# A nanobody against a DUF6673 domain-containing protein

Target, a DUF6673 domain-containing protein from Eubacteriales: MSLFKFGNLEAEIDFTDVLFLENLEDAKQAMKEEAARVPKTGKTADIIRAQCQCYFNFFDRVIGEGAHEEMFQGKISLNACLDAADELLKFENDEATKLNGRYSEYTIQQHGNRQQRRNYNKQHGKKQNKGNVTYYRNGNR

Starting nanobody: QVQLVESGGGLVQAGGSLRLSCAASGSLGGFGTMGWYRQAPGKQRELVAAIDLFEFTNYADSVKGRFTLSRDNAKNTVYLQMNSLKPEDTAVYYCNVSSSGDYWGQGTQVTVSS

The site was largely helical. The binder's CDR1 lay against target L24, M31, F58 and L88, CDR2 reached toward target V38 and K40, and CDR3 met target D86 and L89. Residues are numbered sequentially along each chain, and mutations always refer to the binder.

All structures and binding outcomes here were computed, and none was measured. Each design was compared with the baseline, the best design up to that point.

## The three binding loops

The first design was F54D+S98E+S99A. Binder F54 had nestled among target A35, V38, Q51, C54 and Y55, while both serines hydrogen-bonded to target D86. The combination was predicted to diminish binding sharply, and no reliable pose emerged. Placing one carboxylate in a mostly nonpolar pocket and another beside an aspartate could each have been costly.

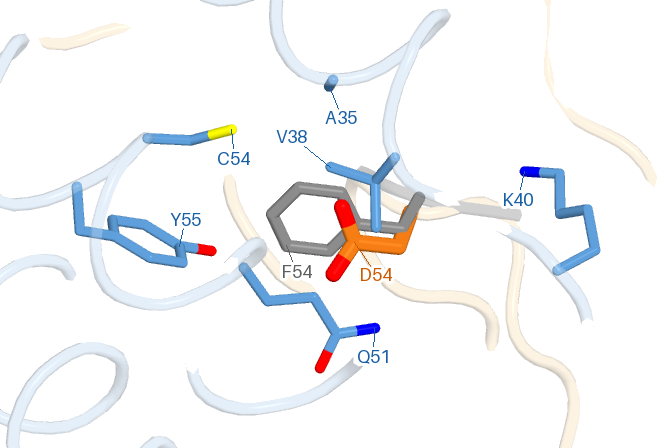
F54D overlaid on the baseline pose near target V38, Q51 and Y55, with the old side chain gray, the new one orange and target residues blue. Dashes in these pictures mark polar contacts in a single prediction; the text follows the consensus of the predictions, so the two can differ.

L53F+S100M enlarged a leucine that touched target M31 and a serine that grazed target D86. Predicted binding was greatly diminished. The model could not place the binder with confidence, so crowding by either side chain remained only a possibility.

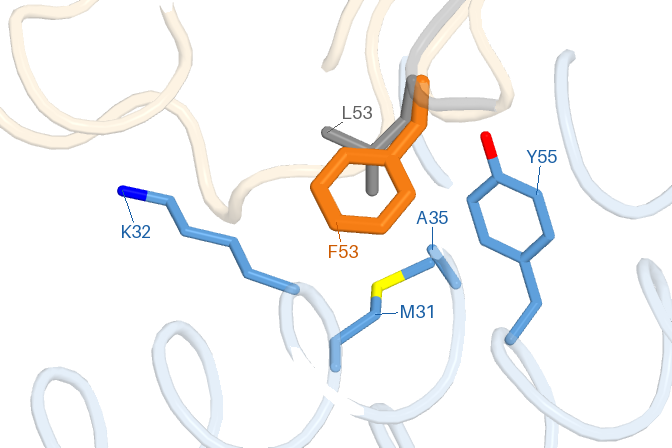
L53F overlaid on the baseline pose near target M31, K32 and A35.

In L28E+E55D, the leucine had rested against target L24, L88, L89 and E92, and the glutamate had scarcely reached target K40. This pair was predicted to diminish binding severely and gave no dependable pose. A negative charge among leucines, close to a target glutamate, was the likelier liability.

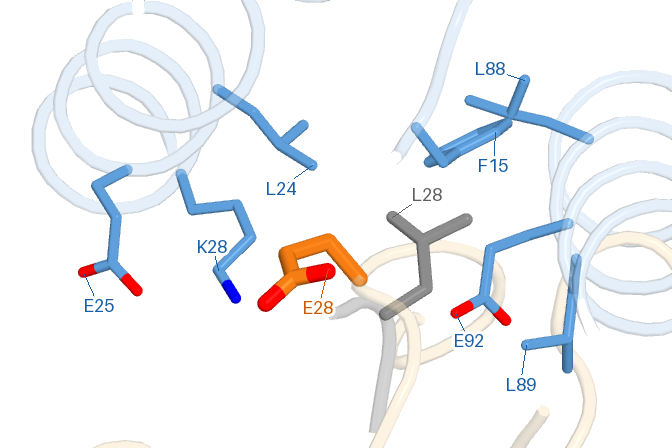
L28E overlaid on the baseline pose near target L24, L88, L89 and E92.

S27Y+F31L+F54Y altered the CDR2 pocket residue and two CDR1 positions. Binder S27 had made a backbone hydrogen bond to target K28, and binder F31 had contacted target M31, Y55, F58 and A85. The design was predicted to diminish binding markedly. With no trustworthy pose, contacts could not show which mutation was responsible.

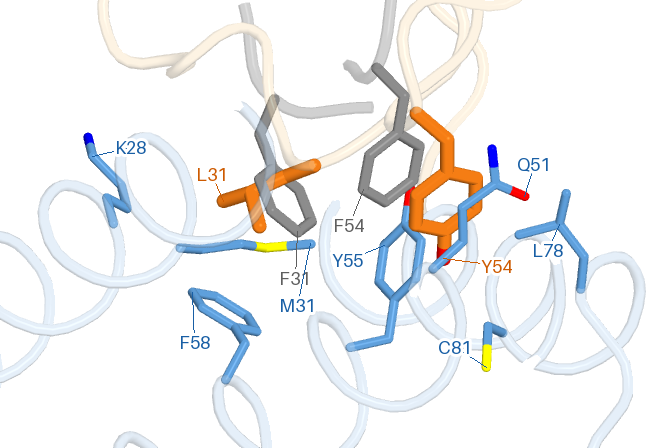
F54Y and F31L overlaid on the baseline pose near target M31, Q51, Y55 and F58.

F31Y+S98K added a hydroxyl to that CDR1 ring and replaced a hydrogen-bond partner of target D86. It was predicted to diminish binding. The pose shifted: the tyrosine only brushed target L89, the lysine leaned on D86 without a salt bridge, and binder L28 lost its three leucine partners. The nonpolar patch may have accommodated the hydroxyl poorly.

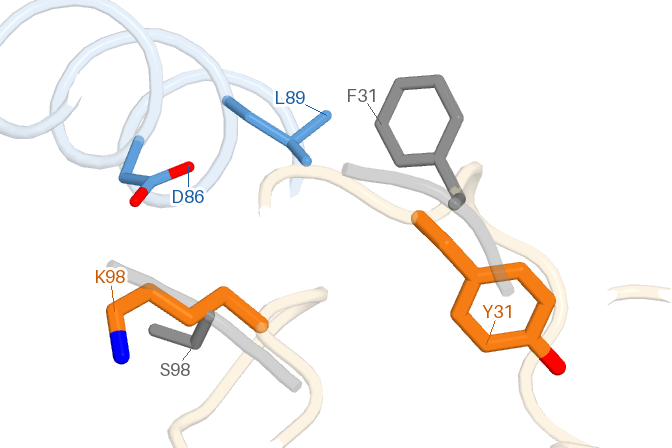
F31Y and S98K near target D86 and L89, with the old binder overlaid on the new pose.

G30A+L53F changed a glycine with no steady contact and, again, the leucine beside target M31. Predicted binding diminished. The phenylalanine reached target M31, K32 and A35, but binder L28 lost target L24, suggesting that bulk in CDR2 could unsettle CDR1. The far steeper decline with L53F+S100M cast suspicion on S100M.

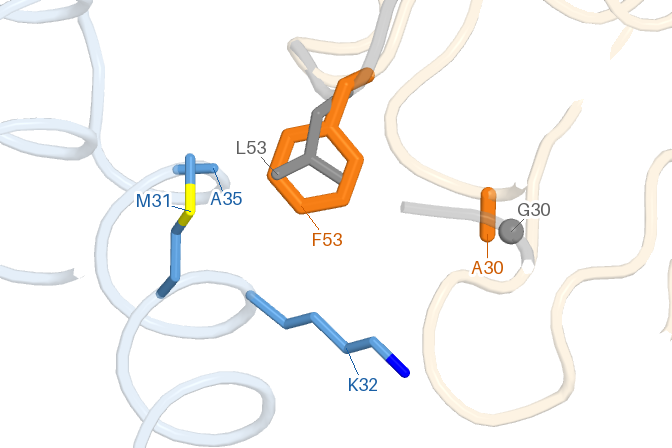
L53F and G30A near target M31, K32 and A35.

S98H+Y103E replaced a serine bonded to target D86 and a tyrosine lying against target L89 and N93. Together they were predicted to diminish binding. The histidine hardly met D86 and the glutamate found no stable partner, so the loss of both a hydrogen bond and an aromatic contact plausibly explained the result.

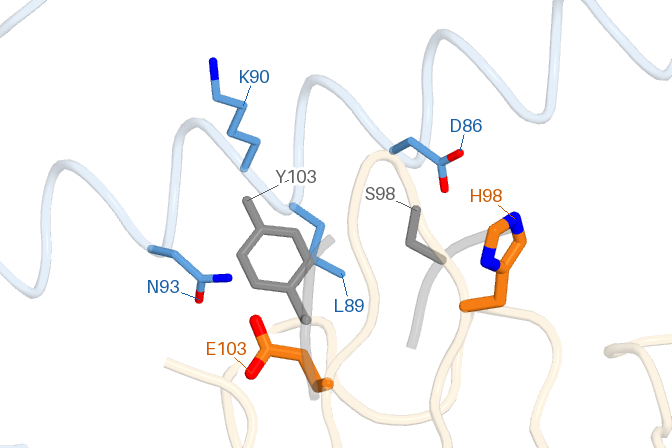
Y103E and S98H near target D86, L89, K90 and N93.

## CDR1 and the hydrophobic face

S27Y+F31L revisited the serine at target K28 and the ring at target M31 and F58, leaving binder F54 intact. This design was predicted to boost binding and became the baseline. In a shifted pose, the tyrosine added target L21 and L24, the leucine kept target M31, F58 and A85, and binder E55 formed a salt bridge with target K40.

The comparison also isolated F54Y as the damaging mutation in the earlier triple design. Its pocket apparently had little tolerance for a hydroxyl.

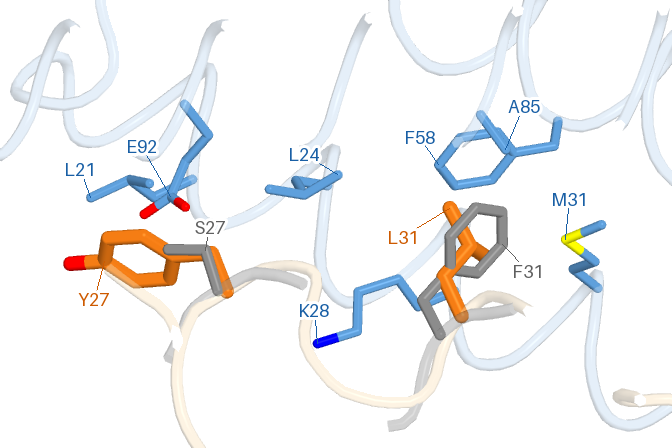
S27Y and F31L near target L21, L24, M31 and F58, with the old binder overlaid on the new pose.

G29F+G32L gave side chains to two glycines, the first without a steady partner and the second just touching target Y55. Predicted binding was boosted, and both were carried forward. The pose moved again, with the phenylalanine on target L89, the leucine on target A85, and new backbone hydrogen bonds from binder Y27 to target E92 and binder L31 to target Y55. Added nonpolar contact and a stiffer loop may both have contributed.

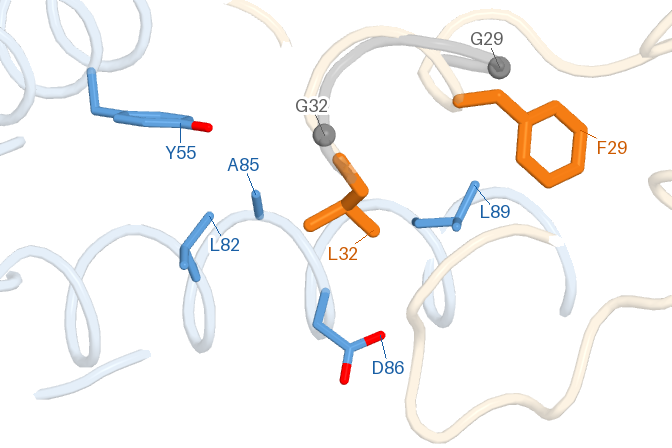
G32L and G29F near target Y55, A85 and L89.

## Around target D86, L89 and M31

S99Y+Y103L exchanged another hydrogen-bond partner of target D86 and the ring spanning target L89 and N93. The pair was predicted to diminish binding. The new tyrosine only skimmed target L82 and D86, while the leucine retained L89 but missed N93. Each probably gave up more than it supplied.

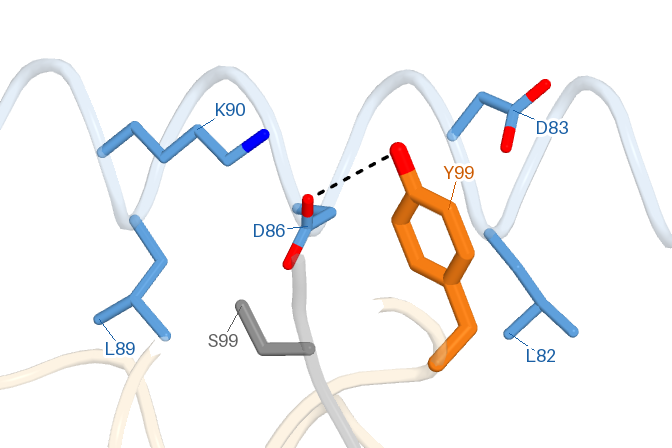
S99Y near target L82, D86 and L89.

L31S+Y103H changed that same ring together with the leucine seated against target M31, F58 and A85. A large drop in binding was predicted, and the pose became uncertain. Both replacements were smaller and more polar, and serine in particular would have left the hydrophobic patch unfilled.

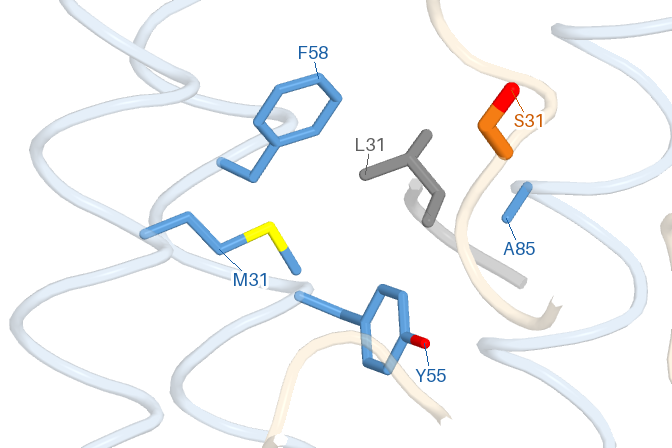
L31S overlaid on the baseline pose near target M31, Y55, F58 and A85.

L53A+V97M trimmed a leucine that now contacted target M31, A35 and Y55 and lengthened a valine that fell just short of target L89. The result was a predicted boost in binding and a new baseline. The alanine made only glancing contact, but the methionine reached L89, as did binder V2 and L32, and binder L31 settled against target Y55. Less bulk at 53 may have let CDR1 sit closer, though the two effects were not separated.

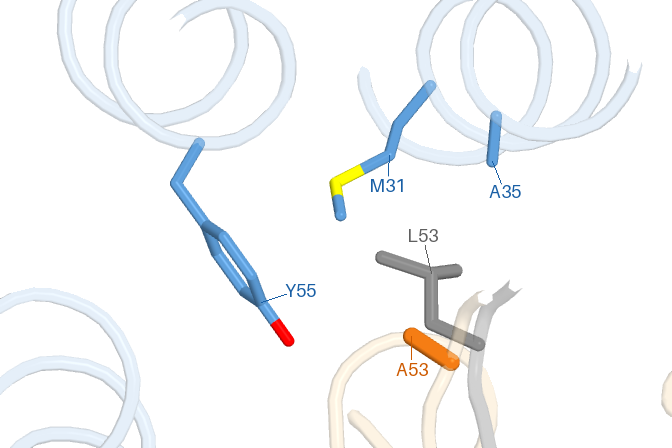
L53A near target M31, A35 and Y55.

Y27H+F56N+Y103W touched all three loops. Binder Y27 had contacted target F15, L21, L24 and E92, binder F56 had lain against target K40 and I47, and binder Y103 had covered target L89 and N93. The trio was predicted to boost binding and was retained. Histidine preserved the tyrosine's contacts, asparagine hydrogen-bonded to K40, and tryptophan extended to target K90. The polar bond and the broader ring were both plausible contributors.

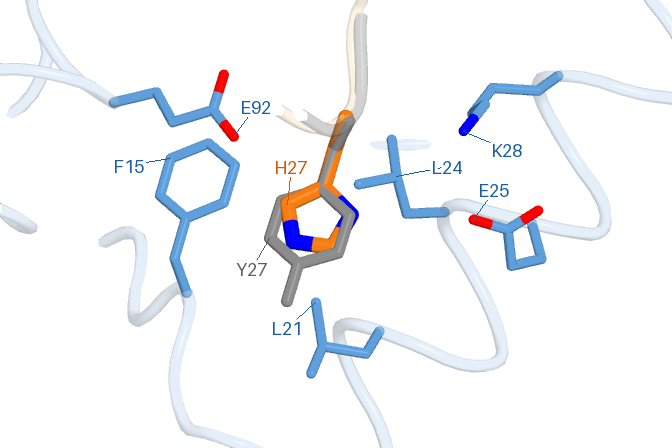
Y27H near target F15, L21, L24 and E92.

## CDR1 beside target E92

H27S+L32A shrank that histidine and the leucine touching target A85 and L89. Predicted binding diminished steeply. Serine kept the backbone bonds to target K28 and E92 and added another hydrogen bond to E92, but lost the ring's packing, while alanine barely reached L89. The extra bond apparently could not repay the lost nonpolar contact.

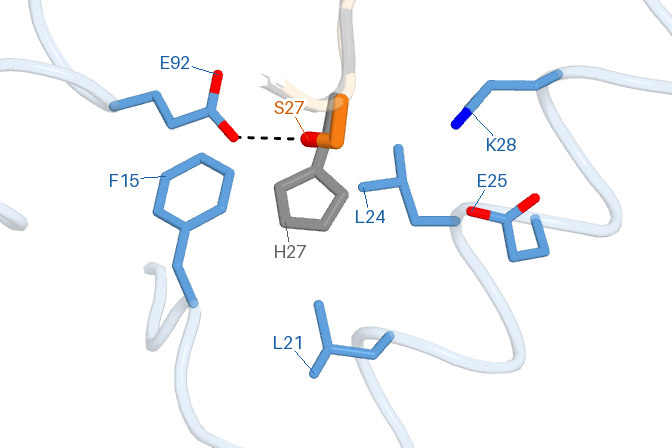
H27S near target F15, L21, L24 and E92.

G26D+S98M replaced a glycine at the edge of target E92 and a serine bonded to target D86. It was predicted to diminish binding greatly. The aspartate touched target L89 but brought its charge close to E92, the methionine had no lasting contact, and binder H27 lost target F15 and L21. Repulsion may have displaced CDR1, and new bonds from binder S99 and S100 to D86 did not compensate.

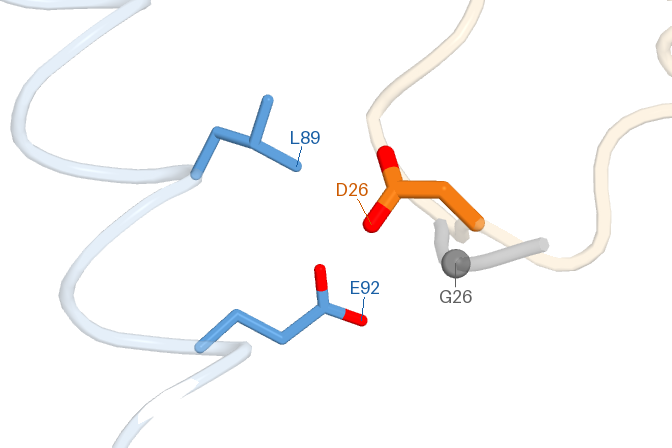
G26D near target L89 and E92.

H27S+L28G removed the ring beside target F15, L21 and L24 and the leucine against target L88 and L89. Binding was predicted to diminish. Serine again hydrogen-bonded to target E92, while glycine scarcely met L89, so lost packing was the likely cause. The decline was milder than with H27S+L32A, hinting that binder L32 mattered more than L28 in this background.

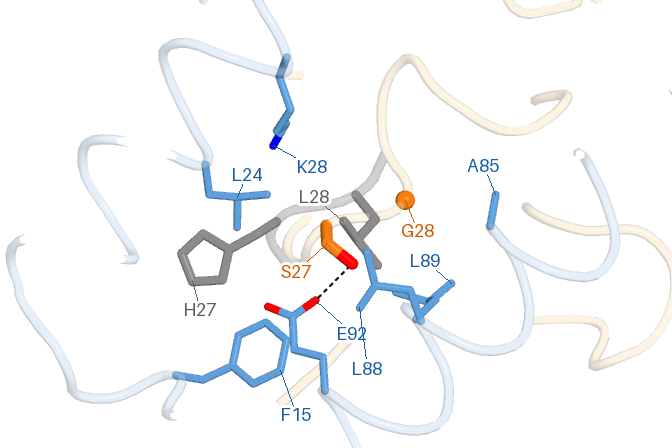
H27S and L28G near target F15, L24, L88 and L89.

## The assembled interface

The best design carried S27H+G29F+F31L+G32L+L53A+F56N+V97M+Y103W. It was predicted to bind far better than the start, with a confidently modelled interface.

Its sequence: QVQLVESGGGLVQAGGSLRLSCAASGHLFGLLTMGWYRQAPGKQRELVAAIDAFENTNYADSVKGRFTLSRDNAKNTVYLQMNSLKPEDTAVYYCNMSSSGDWWGQGTQVTVSS

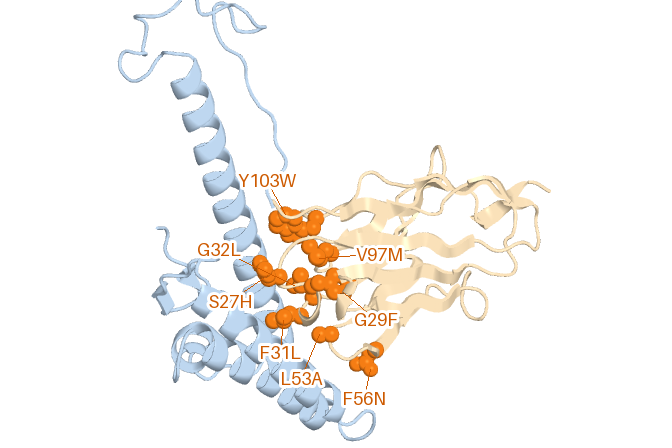
The whole final complex, with the target pale blue, the binder pale orange and side chains that differ from the start as orange spheres.

The predictions favored a mostly hydrophobic interface with polar contacts at its edges. Binder position 54 called for phenylalanine in the pocket by target V38 and Y55, and this was the one preference isolated directly, against tyrosine. The others were inferred from combined mutations. They favored a ring at 27 against target F15, L21 and L24, leucine at 31 against target M31 and F58, and a small residue at 53. Around target L89, they favored leucines at 28 and 32, methionine at 97 and tryptophan at 103. At the edges, serines at 98 and 99 suited target D86, and asparagine at 56 suited target K40.

The predictions argued against acidic side chains near target D86 and E92, hydroxyls or charges in the nonpolar pockets, extra bulk at 53, and trimming the CDR1 side chains that covered the target's leucines.